Target, a NUDIX domain-containing protein from Candidatus Diapherotrites archaeon (possibly one domain of it): MDGKYLMQNAETKIIVCVIKCKEKYLILKGAPWMKTYPNLWSIVTGKIEDNESPRQAAEREMVEETGQKPITIKEGRVFANKIKIGDYLVHTFLCEIESEKIRITGEHIAFKWVKPNEIFDHKTIPELEQDFKAAGVDAGKPVQQKLF

Starting binder, a 125-residue nanobody (VHH), numbered sequentially and not by an antibody scheme: DVQLVESGGGLVNPGGSLRLSCAASGRTSRIPIDGWFRQAPGKEREFVVAIEGDETYNDAVSLEGRFTISRDNAKNTVYLQINSLRPEDTAVYYCASVISPKGSDDQDPNPPFYWGQGTLVTVSS

The two are predicted to dock like this:
């Protein structure tokens, strides 16, 4: 058991979308005015509304955050994440889109398309490796100690 | 719809200063986040600075203390003071505005940026 648990008091269910175009992945830099993880590189996330499934929420967030409908959506693992303000149940997805053109919203100030081995050359949120892994993507973080 | 109009760009010598203005119209009653981005020739648009009420948001690496944002609420105008101008500051400067996402999850969870058309700053080399 990976530490995942069902919580009757879980207050928030969210989706996380790992977004792929060809051989690159999308990362988005959180705006400095955000409460959570300002100035850190992250991915598309969003709350699941009461009247929608996790997949429906992922499709909605993809259009809202990227301006594109995904050509494929693959469900990844579900896990629980515990943070200071509450418990989150996280539904992960691997989403492919046709174009690298992105229209960011006010939650972010920049975006980049990176190869898997470039992701952790950036200052990222702590959960990013877990999010990629749960979506079925090995970011290929090399053994950085050996590079010296 | 929020409309943003930048002004104050021009040609300046290295070491000079400019004050850019961004006049806004069509705002709602909520306090916005207003800011400045810039795009140098051949580069991606990058964040410079923003203001929300009394708070200032900076990119610490890019600022070096030469960029100061201010807001005149009575005139609904945001200013960018740029001092000690360098050739690498040559760019189109864009005013941008967004309603703060911190309290918008229930009302507007994905607030769009509103953008001005840009004002060109050229620092002679």
């Amino acid at each position: 058991m990976d530490g995942k648990y069902l919580m009757q008091n879980a207050e928030t269910k969210i989706i996380v979308c790992v977004i792929k175009c060809k051989e690159k992945y999308l990362i988005l830099k959180g705006a400095p005015w955000m409460k959570t993880y300002p100035n850190l590189w992250s991915i598309v996330t969003g709350k699941i509304e009461d009247n929608e499934s996790p997949r429906q929420a992922a499709e909605r967030e993809m259009v809202e955050e990227t301006g594109q409908k995904p050509i494929t959506i693959k469900e990844g693992r579900v896990f629980a994440n515990k943070i200071k303000i509450g418990d989150y149940l996280v539904h992960t997805f691997l989403c492919e889109i046709e174009s690298e053109k992105i229209r960011i919203t006010g939650e972010h100030i920049a975006f980049k398309w990176v190869k898997p081995n470039e992701i952790f050359d950036h200052k990222t949120i702590p959960e990013l490796e877990q999010d990629f892994k749960a979506a079925g993507v090995d970011a290929g973080k090399p053994v950085q100690q050996k590079l010296f | 719809d929020v409309q943003l109009v930048e002004s104050g760009g021009g040609l300046v010598n290295p070491g000079g200063s400019l004050r850019l203005s961004c006049a806004a119209s069509g705002r709602t009653s909520r306090i916005p986040i207003d800011g400045w981005f810039r795009q140098a020739p051949g580069k991606e648009r990058e964040f410079v600075v923003a203001i929300e009420g009394d708070e200032t948001y900076n990119d610490a690496v890019s600022l070096e203390g030469r960029f100061t944002i201010s807001r005149d609420n009575a005139k609904n105008t945001v200013y960018l003071q740029i001092n000690s101008l360098r050739p690498e500051d040559t760019a189109v400067y864009y005013c941008a505005s967004v309603i703060s996402p911190k309290g918008s999850d229930d009302q507007d969870p994905n607030p769009p940026f509103y953008w001005g058309q840009g004002t060109l700053v050229t620092v002679s080399s």

The site comprises a target loop carrying Pro32 and Trp33, a second loop from Arg103 to His108, and Ile109 on a strand. At the start, binder Ile33 (CDR1), Phe47 (framework), Ala50 and Tyr57 (CDR2) and Phe113 (CDR3) surround target Trp33. CDR3 also lies along the second loop, while framework Phe37 and Phe47 cover target Ile109. All structures and outcomes are computed, with no laboratory measurement behind them. Each candidate is compared with the parent, the best design up to that point.

Swapping in Y57M/D105Y/P111S is predicted to give a much weaker binder, with no reliable pose. In the parent, binder Tyr57 rests on target Pro32 and Trp33, binder Asp105 grazes target Lys47, and binder Pro111 shares a backbone hydrogen bond with target Gly106. Losing a flat ring and a rigid proline could each matter.

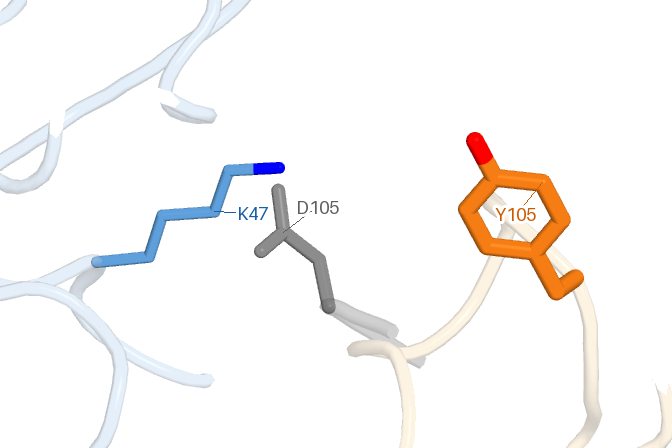
D105Y near target Lys47, overlaid on the parent's pose, with the old side chain gray, the new one orange and target residues blue, as in all close-ups. Only one of the repeated predictions is pictured each time, with dashes for its possible hydrogen bonds; the description keeps to bonds found in a majority of the models.

Predicted affinity for Y57L/P109F falls far below the parent's, and the model finds no dependable placement. Binder Pro109 in CDR3 only brushes target Glu107, but may shape its own loop. Leucine at binder position 57 is hydrophobic, yet lacks the aromatic face that tyrosine offers target Pro32 and Trp33.

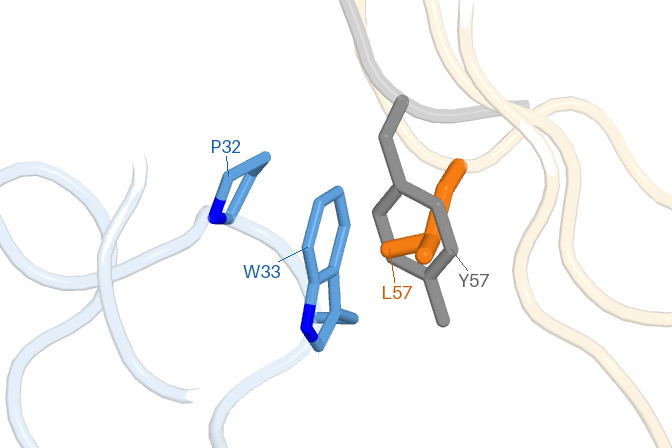
Y57L beside target Pro32 and Trp33, overlaid on the parent's pose.

For modelled binding, P112H/F113W is beneficial, and this candidate becomes the parent. Binder Pro112 had no persistent contact, whereas His112 lies against target Arg103, Ile104 and Thr105 and hydrogen-bonds to the backbone of target Glu64 and Arg103. Like the phenylalanine before it, binder Trp113 touches target Trp33, Ile104 and Gly106. It adds a main-chain hydrogen bond with target Ile104 and bonds to the backbone of target Thr105 and His108. Both new rings carry polar nitrogens, which plausibly suit a loop with accessible backbone, though neither change is tested alone.

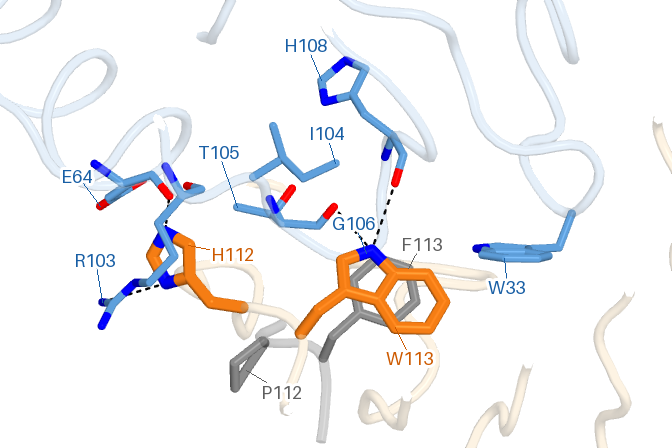
F113W and P112H with target Trp33, Glu64, Arg103 to Gly106 and His108.

Introducing I33L/N58F/S104D is expected to weaken binding greatly, and no credible complex emerges. Of the binder residues replaced, only Ile33 has a stable contact, with target Trp33, and leucine is a conservative substitute. Asn58 in CDR2 and Ser104 in CDR3 have none, so the contacts do not explain the result.

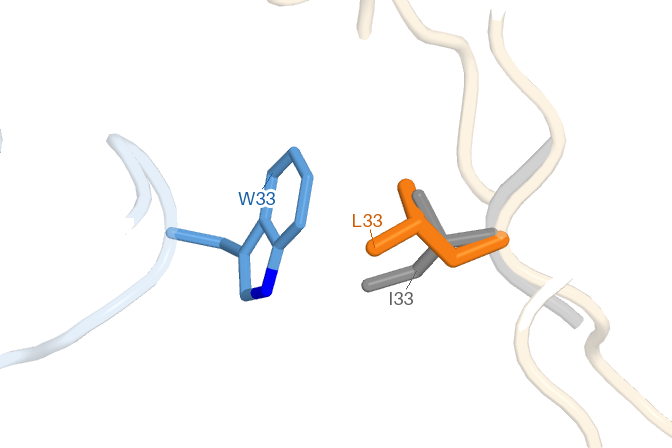
I33L beside target Trp33, overlaid on the parent's pose.

Y57R/D106N/P111T brings a steep decline in computed affinity and leaves the pose uncertain. Binder Asp106 has no lasting contact to lose. The likelier causes are a flexible, charged arginine replacing the ring against target Pro32 and Trp33, and the loss of the proline that may position the binder's backbone toward target Gly106.

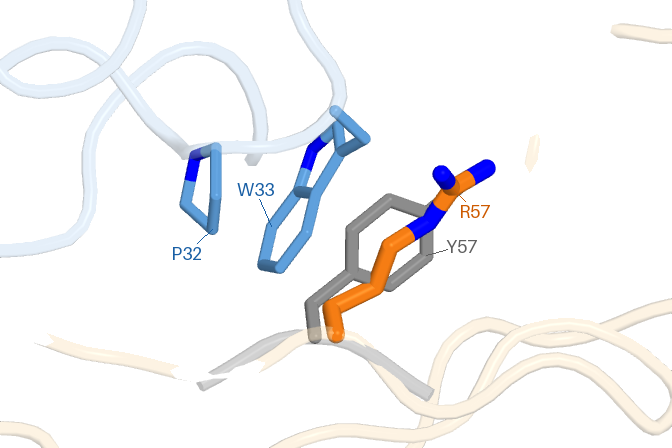
Y57R beside target Pro32 and Trp33, overlaid on the parent's pose.

As far as predicted binding goes, A50E/V98I/P101T is strongly detrimental, and the nanobody docks differently. Binder Ala50 sat against target Trp33, whereas Glu50 forms a salt bridge with target Lys29 and a hydrogen bond with target Asn39. In CDR3, Ile98 meets target Asn39 where valine met Gly106, and Thr101 loses the proline's contacts with target Trp33, Met34, Gly106 and Glu107. A carboxylate may fit poorly in the nonpolar cluster around the tryptophan, and the new polar contacts do not compensate.

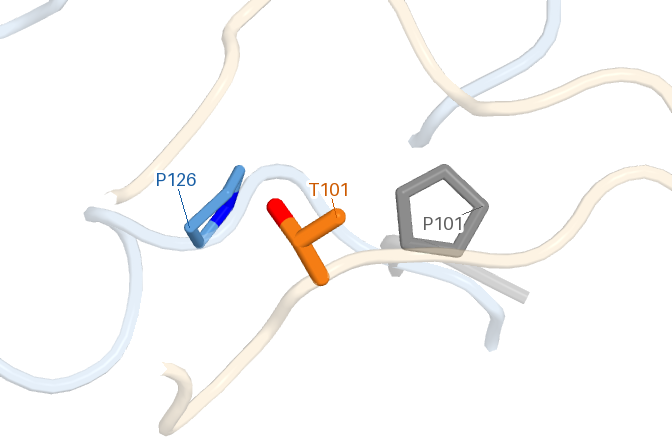
P101T near target Pro126, with the parent overlaid on the new pose.

Swapping in I33L/Y57R/V98L should, by prediction, leave a far weaker binder, and no pose is well defined. The changes at binder positions 33 and 98, which touch target Trp33 and Gly106 respectively, preserve aliphatic character. Arginine in place of binder Tyr57 is the largest chemical departure and a reasonable suspect.

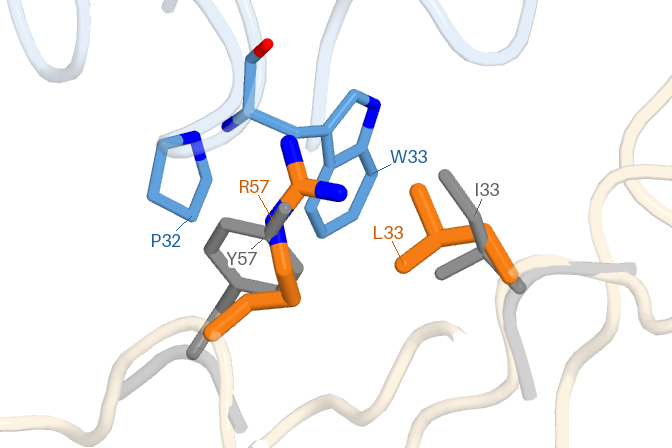
Y57R and I33L beside target Pro32 and Trp33, overlaid on the parent's pose.

Modelled affinity for D59Y/G103D/N110S drops sharply from the parent's, without a trustworthy pose. Tyrosine cannot keep the salt bridge between binder Asp59, in CDR2, and target Lys29. Serine may be too short to replace binder Asn110, which touches target Thr105 and hydrogen-bonds to target Glu107. Binder Gly103 has no regular contact, though its flexibility could matter to CDR3.

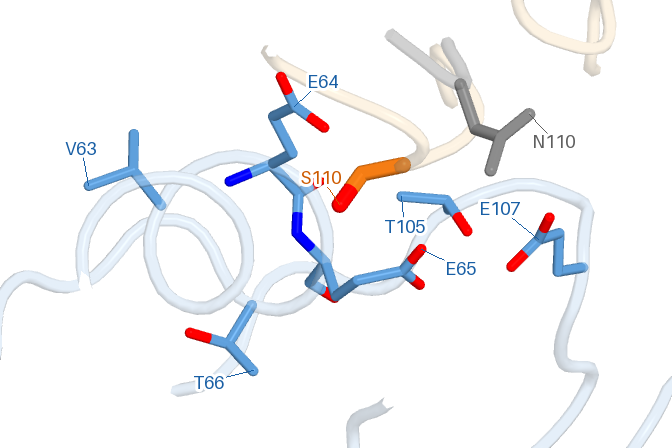
N110S with target Val63 to Thr66, Thr105 and Glu107, overlaid on the parent's pose.

In terms of expected binding, P111L/W113P is highly detrimental, and the binder has no reliable placement. Both positions bond to the backbone of the target's second loop in the parent. Proline at binder position 113 removes the indole that meets target Trp33 and has no backbone NH to donate, while leucine at 111 may loosen the segment facing target Gly106.

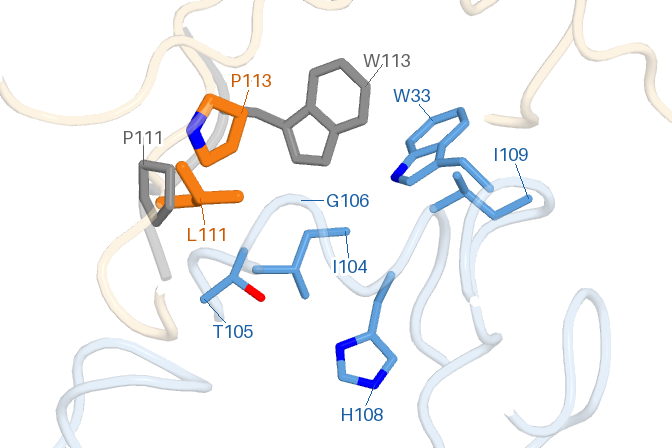
W113P and P111L with target Trp33, Ile104 to Gly106, His108 and Ile109, overlaid on the parent's pose.

With Y57T/N110D, the binder is predicted to be much weaker and its pose is unresolved. Threonine is probably too small to cover target Pro32 and Trp33 as tyrosine does. Aspartate at binder position 110 turns a hydrogen-bond partner of target Glu107 into a like charge, which may repel it.

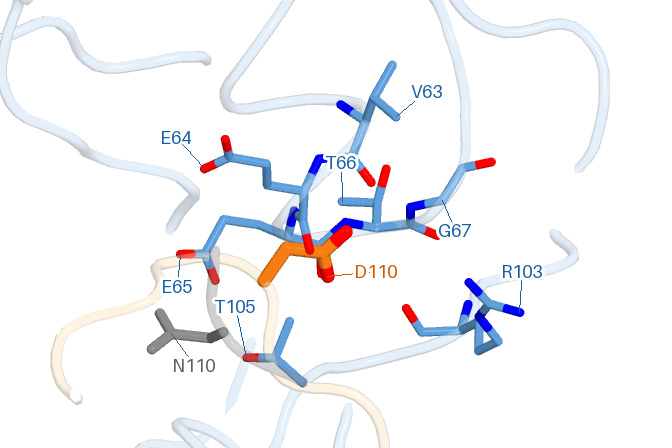
N110D with target Val63 to Gly67, Arg103 and Thr105, overlaid on the parent's pose.

Computed affinity for R30G/K102D shows a large decline, with no convincing pose. Binder Arg30 in CDR1 makes no sustained contact, while Lys102 in CDR3 lies against target Trp33. Lysine's long chain can rest on an indole as a short aspartate cannot, but the removal of positive charge at both positions may also contribute.

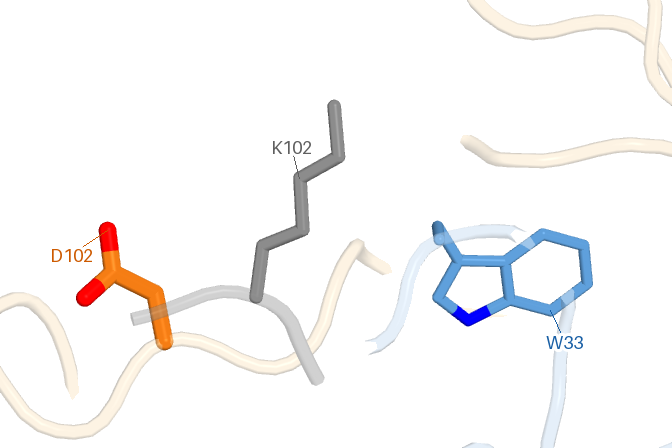
K102D beside target Trp33.

For predicted binding, K102L/D106R/P109T is roughly neutral, and the parent is retained. Binder Leu102 only skims target Trp33 and Met34, and position 106 stays clear of the target. Binder Thr109 gives up the proline's contact with target Glu64, and binder Asn110 leaves target Thr105. These contacts appear dispensable, as does a positive charge specifically at binder position 102.

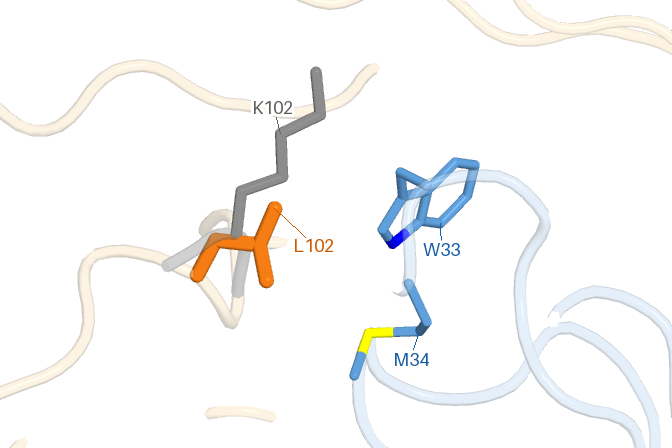
K102L beside target Trp33 and Met34.

Swapping in I33L/E52L/N58F yields a binder predicted to be stronger, which becomes the parent. Binder Leu33 keeps the contact with target Trp33, and Leu52 in CDR2 now reaches that ring, where glutamate had no stable contact. Binder Phe58 remains unengaged. Binder Pro111 gains target Thr105, while the contacts of binder Glu44, Val98 and Pro101 with target Lys112, Gly106 and Trp33, respectively, lapse. Fuller nonpolar enclosure of the tryptophan is a plausible explanation. I33L and N58F fared poorly alongside S104D, which suggests that E52L helps, that S104D harms, or both.

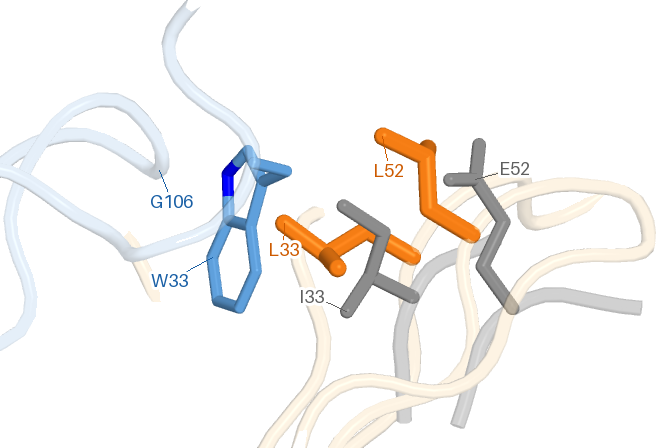
I33L and E52L with target Trp33 and Gly106.

Expected affinity for N110Y/P111T/W113I lies far below the parent's, and no pose can be trusted. Binder Asn110 now only grazes target Arg103, but Pro111 and Trp113 hold target Ile104 to Gly106 through packing and hydrogen bonds. Isoleucine has neither the breadth nor the ring NH of tryptophan, and threonine lacks proline's rigidity.

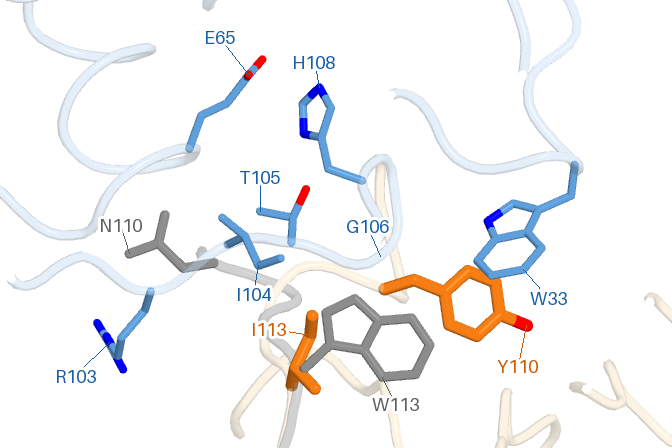
W113I and N110Y with target Trp33, Glu65, Arg103 to Gly106 and His108, overlaid on the parent's pose.

As far as modelled binding goes, L33V/D54S/Y57I is strongly detrimental, and the pose shifts. Binder Val33 still touches target Trp33, and CDR2 position 54 has no contact before or after, but Ile57 loses both target Pro32 and Trp33. Binder Leu52 also leaves the tryptophan, Pro111 leaves target Thr105, and Trp113 loses its main-chain bond with target Ile104. Smaller side chains at one loop may thus unsettle the grip on the other.

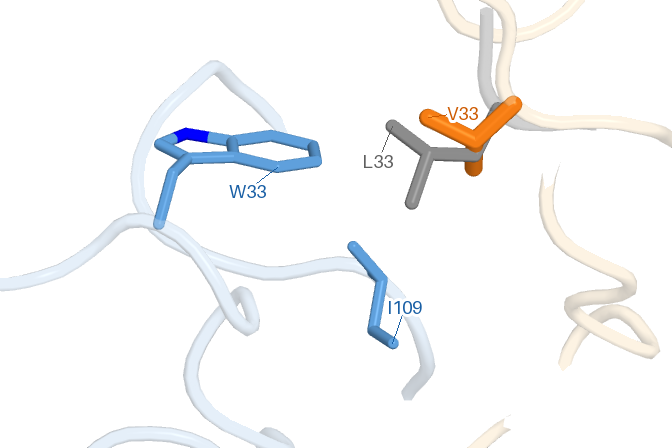
L33V with target Trp33 and Ile109, with the parent overlaid on the new pose.

Introducing L33F/A50P is predicted to make a far weaker binder, with no settled pose. Both binder positions touch target Trp33 in the parent. Phenylalanine may overcrowd the cluster and proline may distort the strand leading into CDR2, so nonpolar character alone seems insufficient.

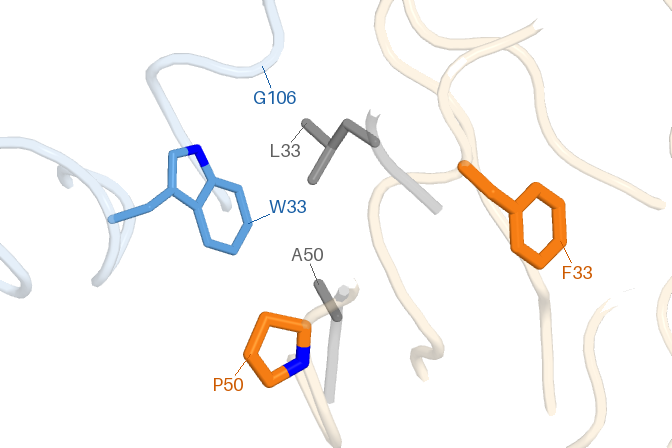
A50P and L33F with target Trp33 and Gly106, overlaid on the parent's pose.

L33G/Y57I produces a large fall in predicted affinity. Binder Gly33 has no side chain to offer target Trp33, and Ile57 again loses target Pro32 and Trp33. Binder Phe58 now meets both residues and Glu44 regains target Lys112, while Pro111 leaves target Thr105. The neighboring phenylalanine apparently cannot make up for the lost packing.

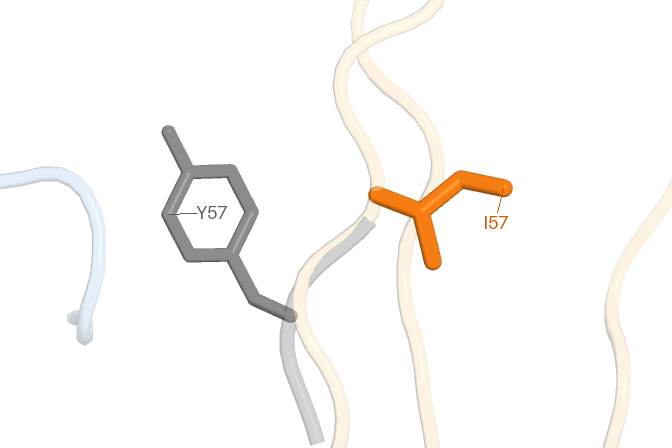
Y57I, with the parent overlaid on the new pose and no target residue close enough to draw.

The best design carries I33L/E52L/N58F/P112H/F113W, has a confidently modelled interface, and is predicted to bind far better than the start: DVQLVESGGGLVNPGGSLRLSCAASGRTSRIPLDGWFRQAPGKEREFVVAILGDETYFDAVSLEGRFTISRDNAKNTVYLQINSLRPEDTAVYYCASVISPKGSDDQDPNPHWYWGQGTLVTVSS

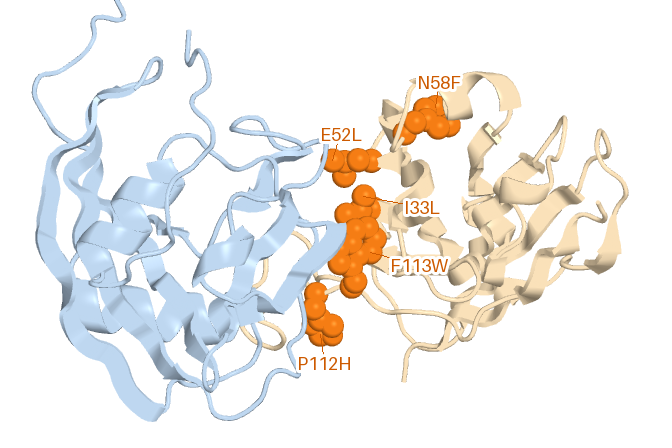
The final complex, with the target pale blue, the binder pale orange and side chains that differ from the start as orange spheres.

The predictions favor a close nonpolar enclosure of target Trp33. On the binder, this means medium aliphatic side chains at 33 and 52, a small alanine at 50, and the aromatic rings of Phe47 and Tyr57, which also cover target Pro32. Framework Phe37 and Phe47, never varied, cover target Ile109. At the second loop, the predictions favor a rigid Pro111 bonded to the backbone of target Gly106, a polar His112 against target Arg103, and Trp113, which spans both loops and hydrogen-bonds to the backbone of target Ile104, Thr105 and His108.

The changes to avoid are nonaromatic residues at binder position 57, replacement of Pro111 or Trp113, glutamate or proline at 50, and shrinking or enlarging Leu33. Each occurs only in combination with other changes, so these warnings are inferences, with the most repeated support at positions 57 and 111. Binder positions 102, 106 and 109 tolerate some variation in the model, but a lack of direct contact does not guarantee that a position is safe to change.